# An antibody Fv against a bacterial nuclear transport factor 2 family protein

Target sequence: MKKGYWFAALCLSANIVWASPAAVGKQVERLTEAMVQADAATLKSVTHSQLDYGHSSGRVETQQEFIEGLTSGASDFVKIDLQEQKITVSDDVAVVRHNLIAETNDSGKPGNVKIGVLLVWQQVDGEWKLLARQAYKI

Starting antibody: VH: QVQLQESGPGLVAPSQSLSITCTVSGFSLTKNYVNWVRQPPGKGLEWLGMIRSDGTEYYNSALKSRLSISKDNSKSQVFLKMNSLHTDDTARYYCARNHKMAMKYWGQGTTLTVSS VL: DIVLTQSPASLSASVGETVTITCRASGNVFAVLAWYQQKQGKSPQLLVYSASRLADGVPSRFSGSGSGTQYSLKINSLQPEDFGSYYCQHGFDEERTFGGGTKLEIK

Predicted structure:
Amino acid sequence: MKKGYWFAALCLSANIVWASPAAVGKQVERLTEAMVQADAATLKSVTHSQLDYGHSSGRVETQQEFIEGLTSGASDFVKIDLQEQKITVSDDVAVVRHNLIAETNDSGKPGNVKIGVLLVWQQVDGEWKLLARQAYKI
Amino acid sequence: QVQLQESGPGLVAPSQSLSITCTVSGFSLTKNYVNWVRQPPGKGLEWLGMIRSDGTEYYNSALKSRLSISKDNSKSQVFLKMNSLHTDDTARYYCARNHKMAMKYWGQGTTLTVSS
Amino acid sequence: DIVLTQSPASLSASVGETVTITCRASGNVFAVLAWYQQKQGKSPQLLVYSASRLADGVPSRFSGSGSGTQYSLKINSLQPEDFGSYYCQHGFDEERTFGGGTKLEIK
Repeated sequence: MKKGYWFAALCLSANIVWASPAAVGKQVERLTEAMVQADAATLKSVTHSQLDYGHSSGRVETQQEFIEGLTSGASDFVKIDLQEQKITVSDDVAVVRHNLIAETNDSGKPGNVKIGVLLVWQQVDGEWKLLARQAYKI
Repeated sequence: QVQLQESGPGLVAPSQSLSITCTVSGFSLTKNYVNWVRQPPGKGLEWLGMIRSDGTEYYNSALKSRLSISKDNSKSQVFLKMNSLHTDDTARYYCARNHKMAMKYWGQGTTLTVSS
Repeated sequence: DIVLTQSPASLSASVGETVTITCRASGNVFAVLAWYQQKQGKSPQLLVYSASRLADGVPSRFSGSGSGTQYSLKINSLQPEDFGSYYCQHGFDEERTFGGGTKLEIK
């Protein structure tokens, strides 16, 4: 009896195990470097197709608008430093908070930003994808 | 300050393998992407592949079965390997660093001749 | 894969003239388009990235424009050092593609 279900549990070892905070942190790094490079292919793969990307101004972008803002240079990160990062994982959802400090060059105009950021990640087919982002003034 | 320099064998027989090294300075391979591009004599530029800061590799799909790109972050080196060389692989080979998915910093290139 | 078609393939012009080179993409590249100059025997040099942004140190007589599938490089008041080959390149997806090139020669 029943020996099949413990083998099914072993066969489920081929399934994606719920990721640790370290796996989410790695995806945050991938997103961040892709934003600096305006790497559209990586930005598309690391974000959810239903991405809700909020700016500190209250403006909200779709996945496509977020990517096009970076590839056009309307949004241009020269470098990004993430500080005081906290990651909480609950099943297939992760919440990340950090302060984002960046040197910018939006539309060719040098600048600097310091903002708080909330990220919501969802595990989809074993990969963490950014579902929502909200920046806020600090 | 940013520099890239390619080094390779110069002359290789058909059916053999190519190995070219790109040595970089003035930037970190953990924060930057590096591309490989070739140019046959008298012809245009052809992109071969890219290695990203996280080590993920992308290749020209027409050549993918023969190409391998790798890096050693601690030695500041990027490697291009190409198998099963043919005379059509005769070209100048460049490595170049990304800037907003364009290629801002280029090496001088190294010439490969594939000849029996 | 996206194919880039440059025109013209070759161009003769005099010092002081203004020229335009075009690059047509077989699909939308969302302004992820670069222009390069290559002088004989030298490595390519980036002129424009993100369709219209000049690379550092590039003279303001160079300008890029376009969107979607249609892009242009304009060179105002040609100088002797501007003769050479020009390439467009897209970087929107995982692959990169160069245009076939435009050879700019002195008339």

The site on this nuclear transport factor 2 family protein comprised two largely helical stretches, Arg30 to Thr42 and Ile67 to Ser72, and neighboring loops bearing Asp76 and Asn105. It offered carboxylates at Glu33, Asp39 and Asp76, with packing surfaces around Gln37 and Thr71.

All structures and binding effects described here are computed estimates, which only experiments could confirm. Numbering is sequential along each chain, and residues without a heavy-chain or light-chain label belong to the target. The starting antibody was the first working design.

## Around Gln37 and Thr71

Round 1 put tyrosine in place of heavy-chain Asn98, which grazed Gln37, and histidine in place of light-chain Arg53, which salt-bridged Asp76 and hydrogen-bonded to the Asn105 backbone. The variant was predicted to bind more weakly. Tyrosine bonded to the Gln37 and Ala38 backbone, and histidine to that of Ser72, but these gains apparently could not repay the lost salt bridge.

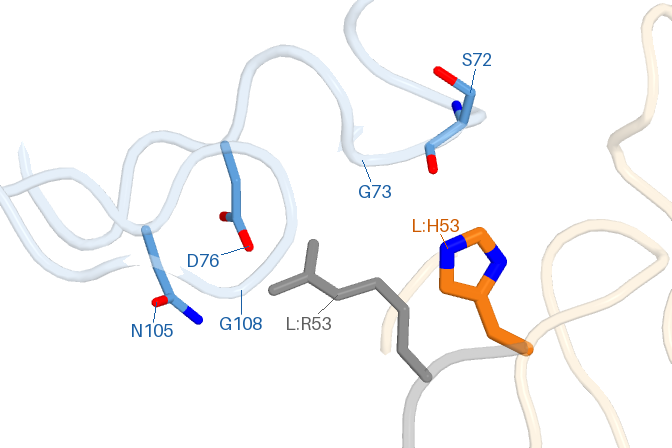
Histidine (orange) in place of light-chain Arg53 (gray), with target Ser72, Asp76 and Asn105 (blue). Here and below, any dashes link polar atoms that lie close in one sampled model; some don't hold up in repeat predictions, and the text doesn't count them.

Round 2 tried leucine in place of light-chain Val32, which rested against Thr71. Predicted affinity rose, and this became the working design. Leucine kept that contact, while heavy-chain Ser53 gained a hydrogen bond to Glu33 and heavy-chain Asn98 to Gln37. The longer side chain may have seated the whole antibody better.

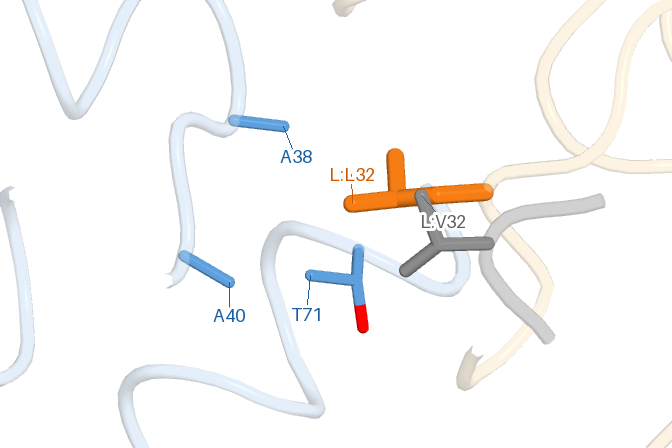
Leucine in place of light-chain Val32, with target Ala38, Ala40 and Thr71.

Round 3 put methionine in place of both heavy-chain Tyr33, which lay against Gln37 and hydrogen-bonded to Asp39, and heavy-chain Asp54, which salt-bridged Arg30. It added arginine in place of light-chain Ser50 and glutamate in place of light-chain Asp93, marginal neighbors of Thr71 and Ala41 respectively. The combination scored below the working design. The arginine reached Asp76, but the methionines offered only packing, probably a poor substitute for polar bonds to charged partners.

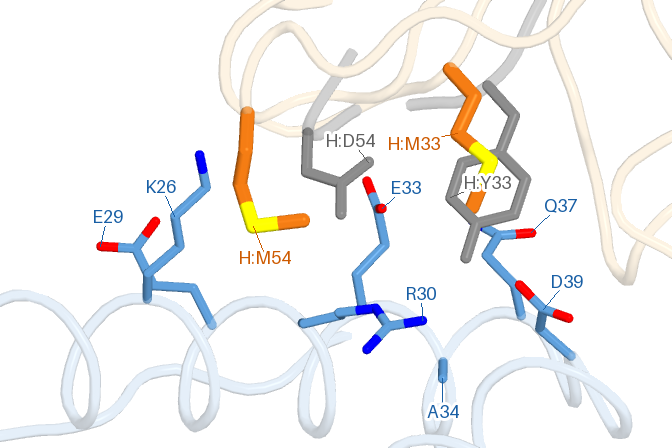
Methionines in place of heavy-chain Tyr33 and heavy-chain Asp54, with target Arg30, Glu33, Gln37 and Asp39.

Round 4 introduced valine in place of heavy-chain Ser53, hydrogen-bonded to Glu33, and isoleucine in place of light-chain Ala31, which skimmed Thr71 and Ser72. Predicted affinity fell sharply. Both newcomers packed against those same neighbors, but heavy-chain Arg52 lost its salt bridge to Asp39. Covering a carboxylate with hydrocarbon, or crowding the interface, may have been responsible.

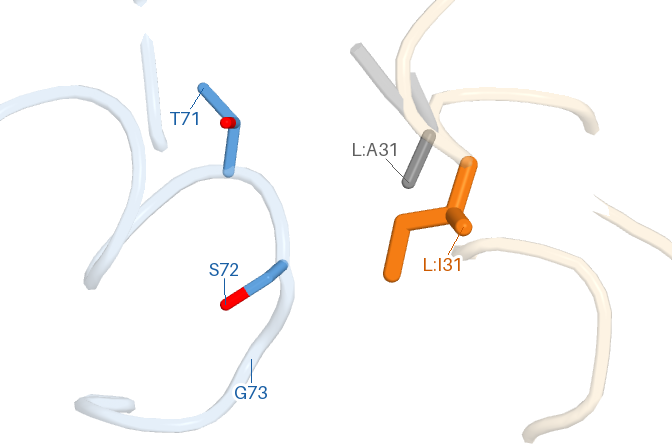
Isoleucine in place of light-chain Ala31, with target Thr71, Ser72 and Gly73.

## The surface from Ala40 to Glu68

Round 5 put arginine in place of heavy-chain Tyr58, which grazed Thr42; serine in place of heavy-chain Asn98, bonded to Gln37; glutamine in place of heavy-chain Met101, which covered Gln37 and Asp39; and leucine in place of light-chain Phe30, which lay against Glu68. The result was a better predicted binder and was carried forward. Glutamine bonded to the Gln37 backbone, leucine preserved the Glu68 packing, and serine and arginine made little or no contact. An amide may suit this polar patch better than methionine, although no change was tested alone.

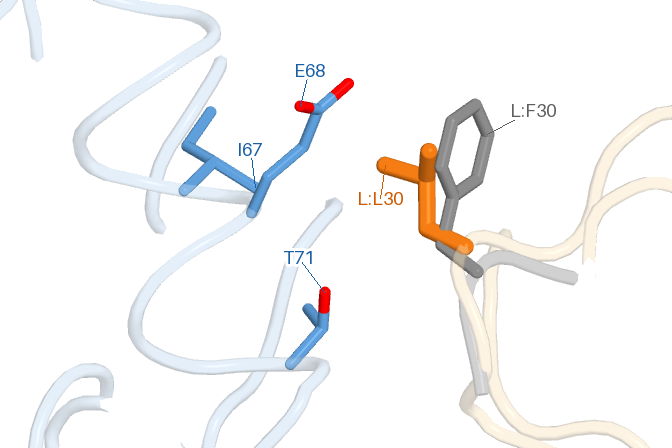
Leucine in place of light-chain Phe30, with target Ile67, Glu68 and Thr71.

Round 6 tried tyrosine in place of heavy-chain Lys31, whose backbone bonded to Gln37, and proline in place of light-chain Phe92, which covered Ala40. The pair was predicted to be damaging. Tyrosine only brushed the target, and proline exchanged the Ala40 packing for a backbone bond to Ala41. The lost packing or a stiffened loop could explain the cost.

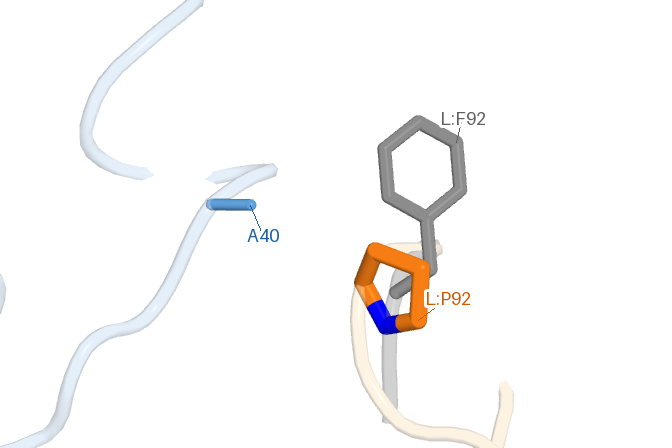
Proline in place of light-chain Phe92, with target Ala40.

Round 7 put glycine in place of light-chain Ala31, at the fringe of Thr71 and Ser72. The change was predicted to be tolerated, but brought no gain and was not kept. Glycine still skimmed Thr71, and the missing methyl group seemed to matter little.

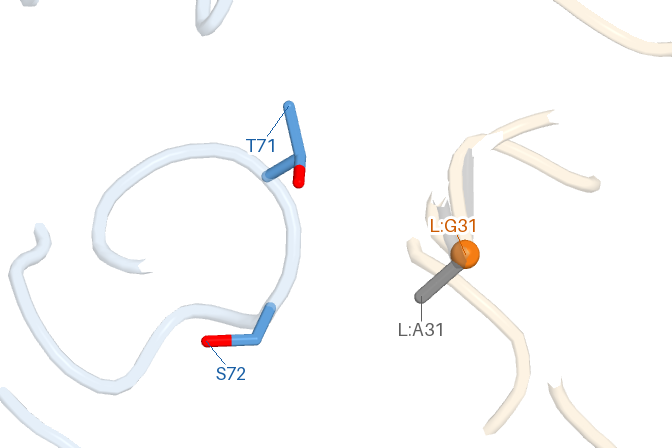
Glycine in place of light-chain Ala31, with target Thr71 and Ser72.

## From Thr71 to Asp76

Round 8 combined threonine in place of heavy-chain Ser53 and aspartate in place of heavy-chain Ser98, loose neighbors of Glu33 and Gln37 respectively, with isoleucine in place of light-chain Leu32, on Thr71, and tryptophan in place of light-chain Arg53, paired with Asp76. It scored far below the working design. No reliable binding arrangement emerged, so contacts could not explain the result, though tryptophan cannot supply arginine's charge.

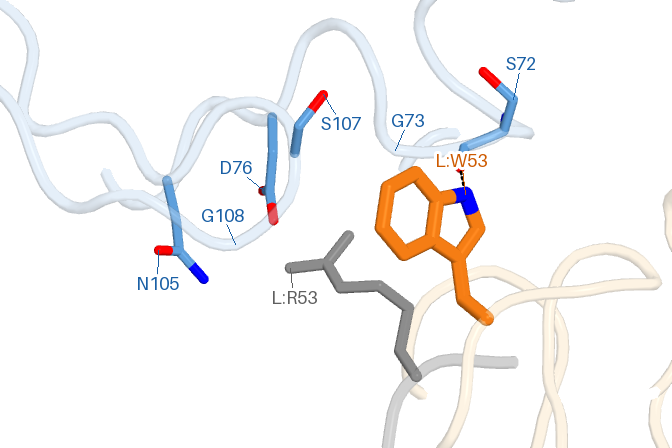
Tryptophan in place of light-chain Arg53, with target Gly73, Asp76 and Asn105.

Round 9 put tyrosine in place of heavy-chain Lys31, backbone-bonded to Gln37; isoleucine in place of light-chain Leu30, on Glu68; and lysine in place of both light-chain Ala31, beside Ser72, and light-chain Arg53, paired with Asp76. Predicted affinity was essentially unchanged, and the working design stood. Tyrosine kept the backbone bond, isoleucine packed against Glu68 and Thr71, and light-chain Lys31 met Ser72. Light-chain Lys53 preserved the salt bridge, suggesting that positive charge mattered more there than arginine's shape.

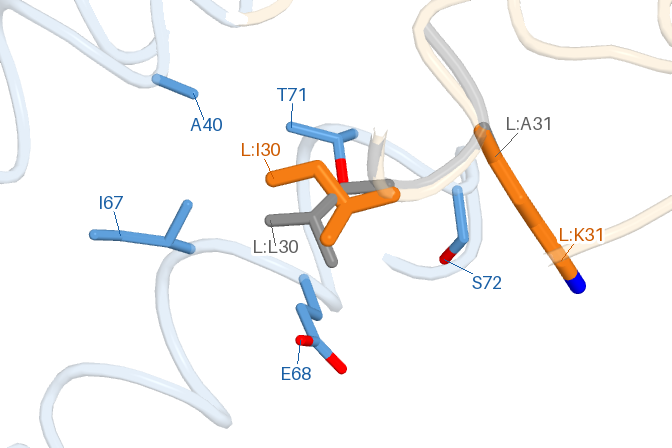
Isoleucine in place of light-chain Leu30 and lysine in place of light-chain Ala31, with target Glu68, Thr71 and Ser72.

## The carboxylates of Asp39 and Asp76

Round 10 introduced leucine in place of heavy-chain Arg52, which salt-bridged Asp39 and hydrogen-bonded to Thr42, and aspartate in place of heavy-chain Lys104, which had no lasting target contact. This variant was predicted to bind more tightly and became the working design. Leucine scarcely touched the target and aspartate stayed clear, but heavy-chain Arg58, acquired in round 5, took over the bonds to Asp39 and Thr42. Removing one arginine plausibly admitted a better-placed one, though an indirect effect of the aspartate remained possible.

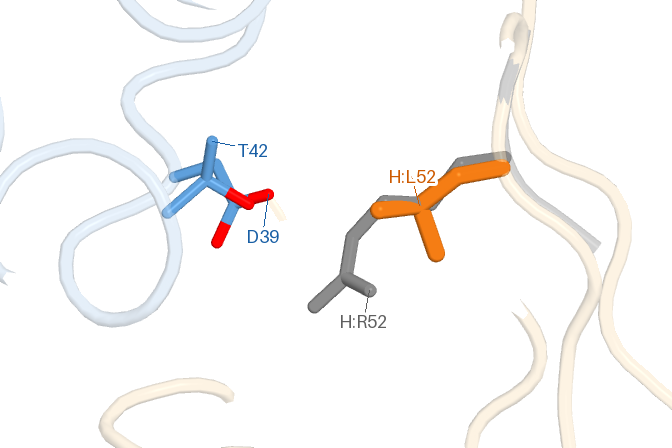
Leucine in place of heavy-chain Arg52, with target Asp39 and Thr42.

Round 11 tried arginine in place of heavy-chain Tyr33, on Gln37 and Asp39, and lysine in place of heavy-chain Asp54, paired with Arg30. The result was a poorer predicted binder. Arginine bridged Glu33 and Asp39, but the Arg30 pairing vanished and heavy-chain Lys31 lost its bridge to Glu33. The arginine may merely have competed for carboxylates that already had partners.

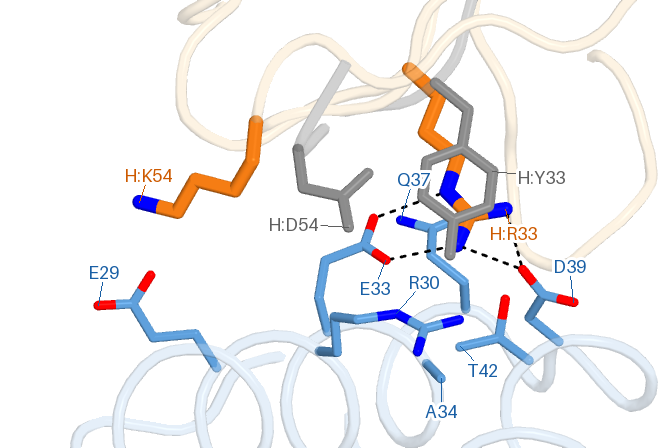
Arginine in place of heavy-chain Tyr33 and lysine in place of heavy-chain Asp54, with target Arg30, Glu33 and Asp39.

Round 12 put aspartate in place of heavy-chain Arg58, bonded to Asp39 and Thr42, and asparagine in place of light-chain Arg53, which engaged Asp76, Ser107 and the backbones of Gly73 and Asn105. Predicted affinity fell. Aspartate found no stable contact and asparagine only grazed Asp76, so the likely cost was depriving each target carboxylate of a long, positive partner.

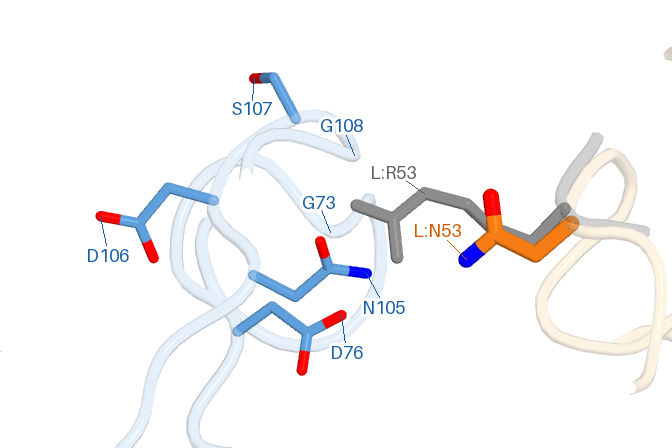
Asparagine in place of light-chain Arg53, with target Gly73, Asp76, Asn105 and Ser107.

Round 13 put proline in place of both light-chain Leu32, on Thr71, and light-chain Arg53, paired with Asp76. It added leucine in place of heavy-chain Asn32 and asparagine in place of light-chain Asp93, which brushed Gln37 and Ala41 respectively. The variant was predicted to bind far more weakly. Light-chain Pro32 still met Thr71 and the marginal contacts persisted, but light-chain Pro53 lost hold of the target. Besides removing a charge, the prolines may have strained their loops.

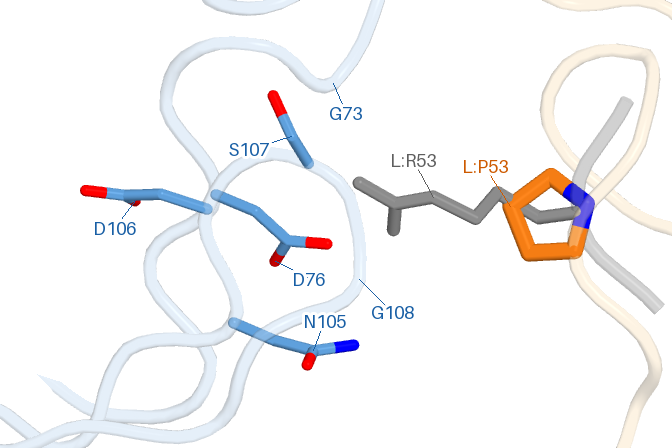
Proline in place of light-chain Arg53, with target Gly73, Asp76, Asn105 and Ser107.

Round 14 tried phenylalanine in place of heavy-chain Tyr33 and leucine in place of heavy-chain Arg58, both partners of Asp39, with aspartate in place of heavy-chain Ser53, near Glu33, and valine in place of light-chain Leu32, on Thr71. Together they were predicted to be severely damaging. The complex could not be modelled with confidence. Chemically, Asp39 stood to lose its hydroxyl and guanidinium partners, and Glu33 to face a like charge.

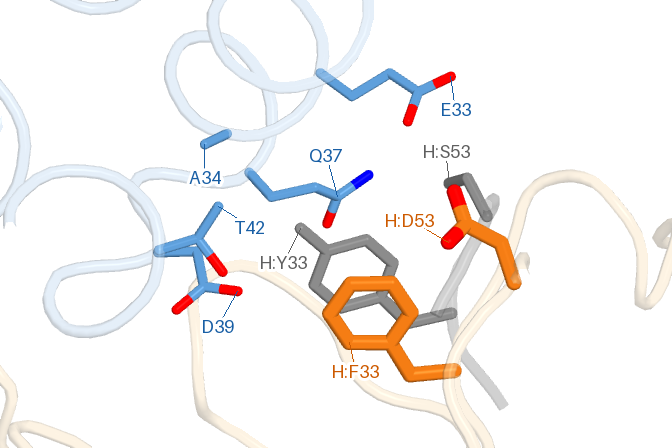
Phenylalanine in place of heavy-chain Tyr33 and aspartate in place of heavy-chain Ser53, with target Glu33, Gln37 and Asp39.

## The edges near Ala41 and Glu33

Round 15 introduced tryptophan in place of light-chain Leu32, on Thr71, and glutamine in place of light-chain Glu94, which skimmed Ala41. Predicted affinity fell steeply. Glutamine remained peripheral and tryptophan reached Ala40 as well as Thr71, but light-chain Leu30 lost its Glu68 packing and its backbone bond to Thr71. The bulky ring probably pushed its own loop away.

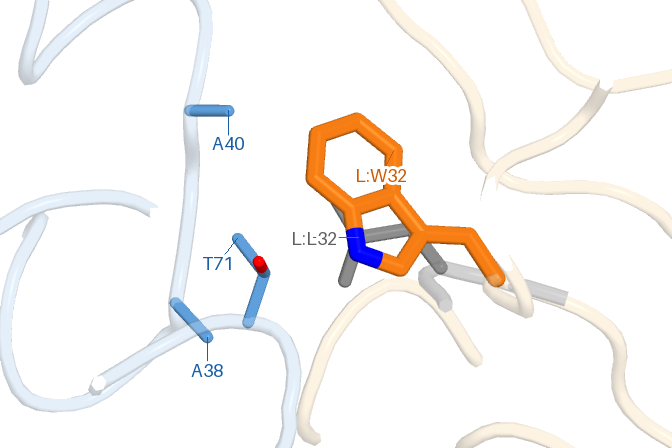
Tryptophan in place of light-chain Leu32, with target Ala38, Ala40 and Thr71.

Round 16 put methionine in place of light-chain Glu94, at the margin of Ala41. It scored about level with the working design and was not adopted. Methionine's contact was equally faint, suggesting that this position contributed little.

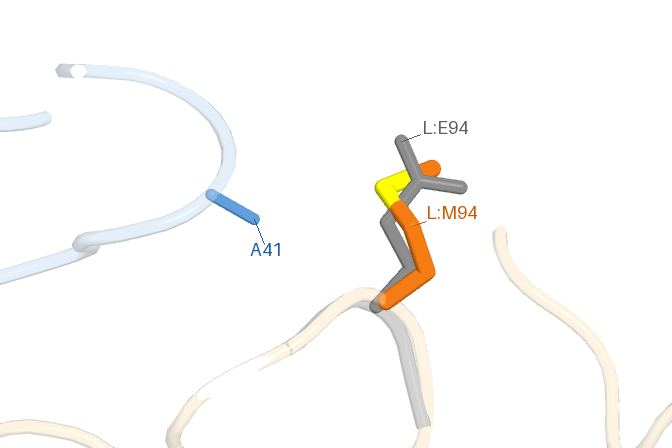
Methionine in place of light-chain Glu94, with target Ala41.

Round 17 combined arginine in place of heavy-chain Lys31, paired with Glu33; tyrosine in place of both heavy-chain Arg58, bonded to Asp39 and Thr42, and heavy-chain His99, which grazed Gln37; and glycine in place of light-chain Ala31, beside Thr71 and Ser72. The variant was predicted to bind more weakly. The new arginine kept Glu33 and added Asp81 and the Ile80 backbone, but heavy-chain Tyr58 made no lasting contact. The loss at Asp39 and Thr42 probably outweighed the gain.

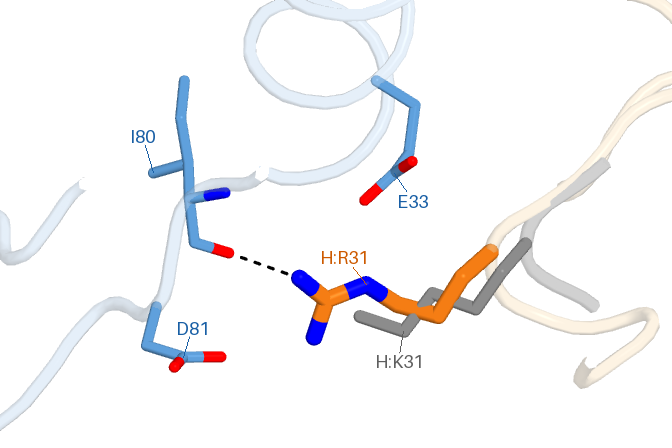
Arginine in place of heavy-chain Lys31, with target Glu33, Ile80 and Asp81.

## The whole interface

The best design was the one reached in round 10, which combined the changes of rounds 2, 5 and 10. It was predicted to bind far more tightly than the starting antibody, through a confidently modelled interface.

Final antibody: VH: QVQLQESGPGLVAPSQSLSITCTVSGFSLTKNYVNWVRQPPGKGLEWLGMILSDGTERYNSALKSRLSISKDNSKSQVFLKMNSLHTDDTARYYCARSHKQAMDYWGQGTTLTVSS VL: DIVLTQSPASLSASVGETVTITCRASGNVLALLAWYQQKQGKSPQLLVYSASRLADGVPSRFSGSGSGTQYSLKINSLQPEDFGSYYCQHGFDEERTFGGGTKLEIK

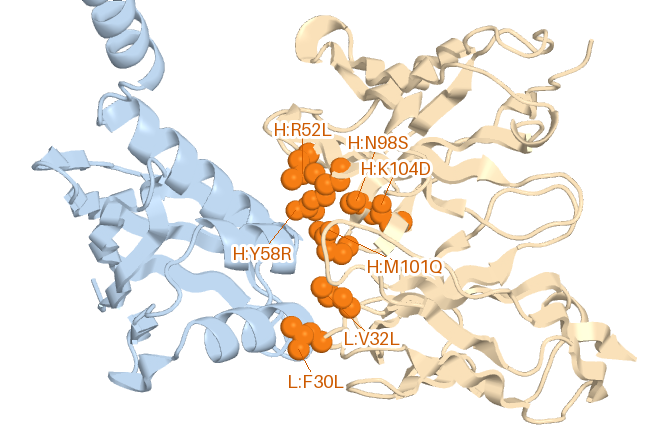
The final complex, with the target pale blue, the antibody pale orange and side chains that differ from the start as orange spheres.

The predictions favored a complementary partner for each of the site's main charges. Asp39 took heavy-chain Arg58 and a hydrogen bond from heavy-chain Tyr33, Glu33 took heavy-chain Lys31, and Arg30 took heavy-chain Asp54. Asp76 took heavy-chain Lys100, which was never varied, and light-chain Arg53, where lysine also appeared acceptable. Between these pairs, the models favored polar heavy-chain Gln101 at the Gln37 backbone and medium-sized aliphatic side chains, light-chain Leu30 and light-chain Leu32, against Glu68 and Thr71.

They disfavored designs that left Asp39 without an arginine, removed the charge from light-chain Arg53, replaced heavy-chain Tyr33 or heavy-chain Asp54, put proline in the contacting light-chain loops, or set tryptophan against Thr71. Most of these lessons came from combined changes, so they remain inferences, but added contacts seldom made up for a charged partner that was lost and not replaced.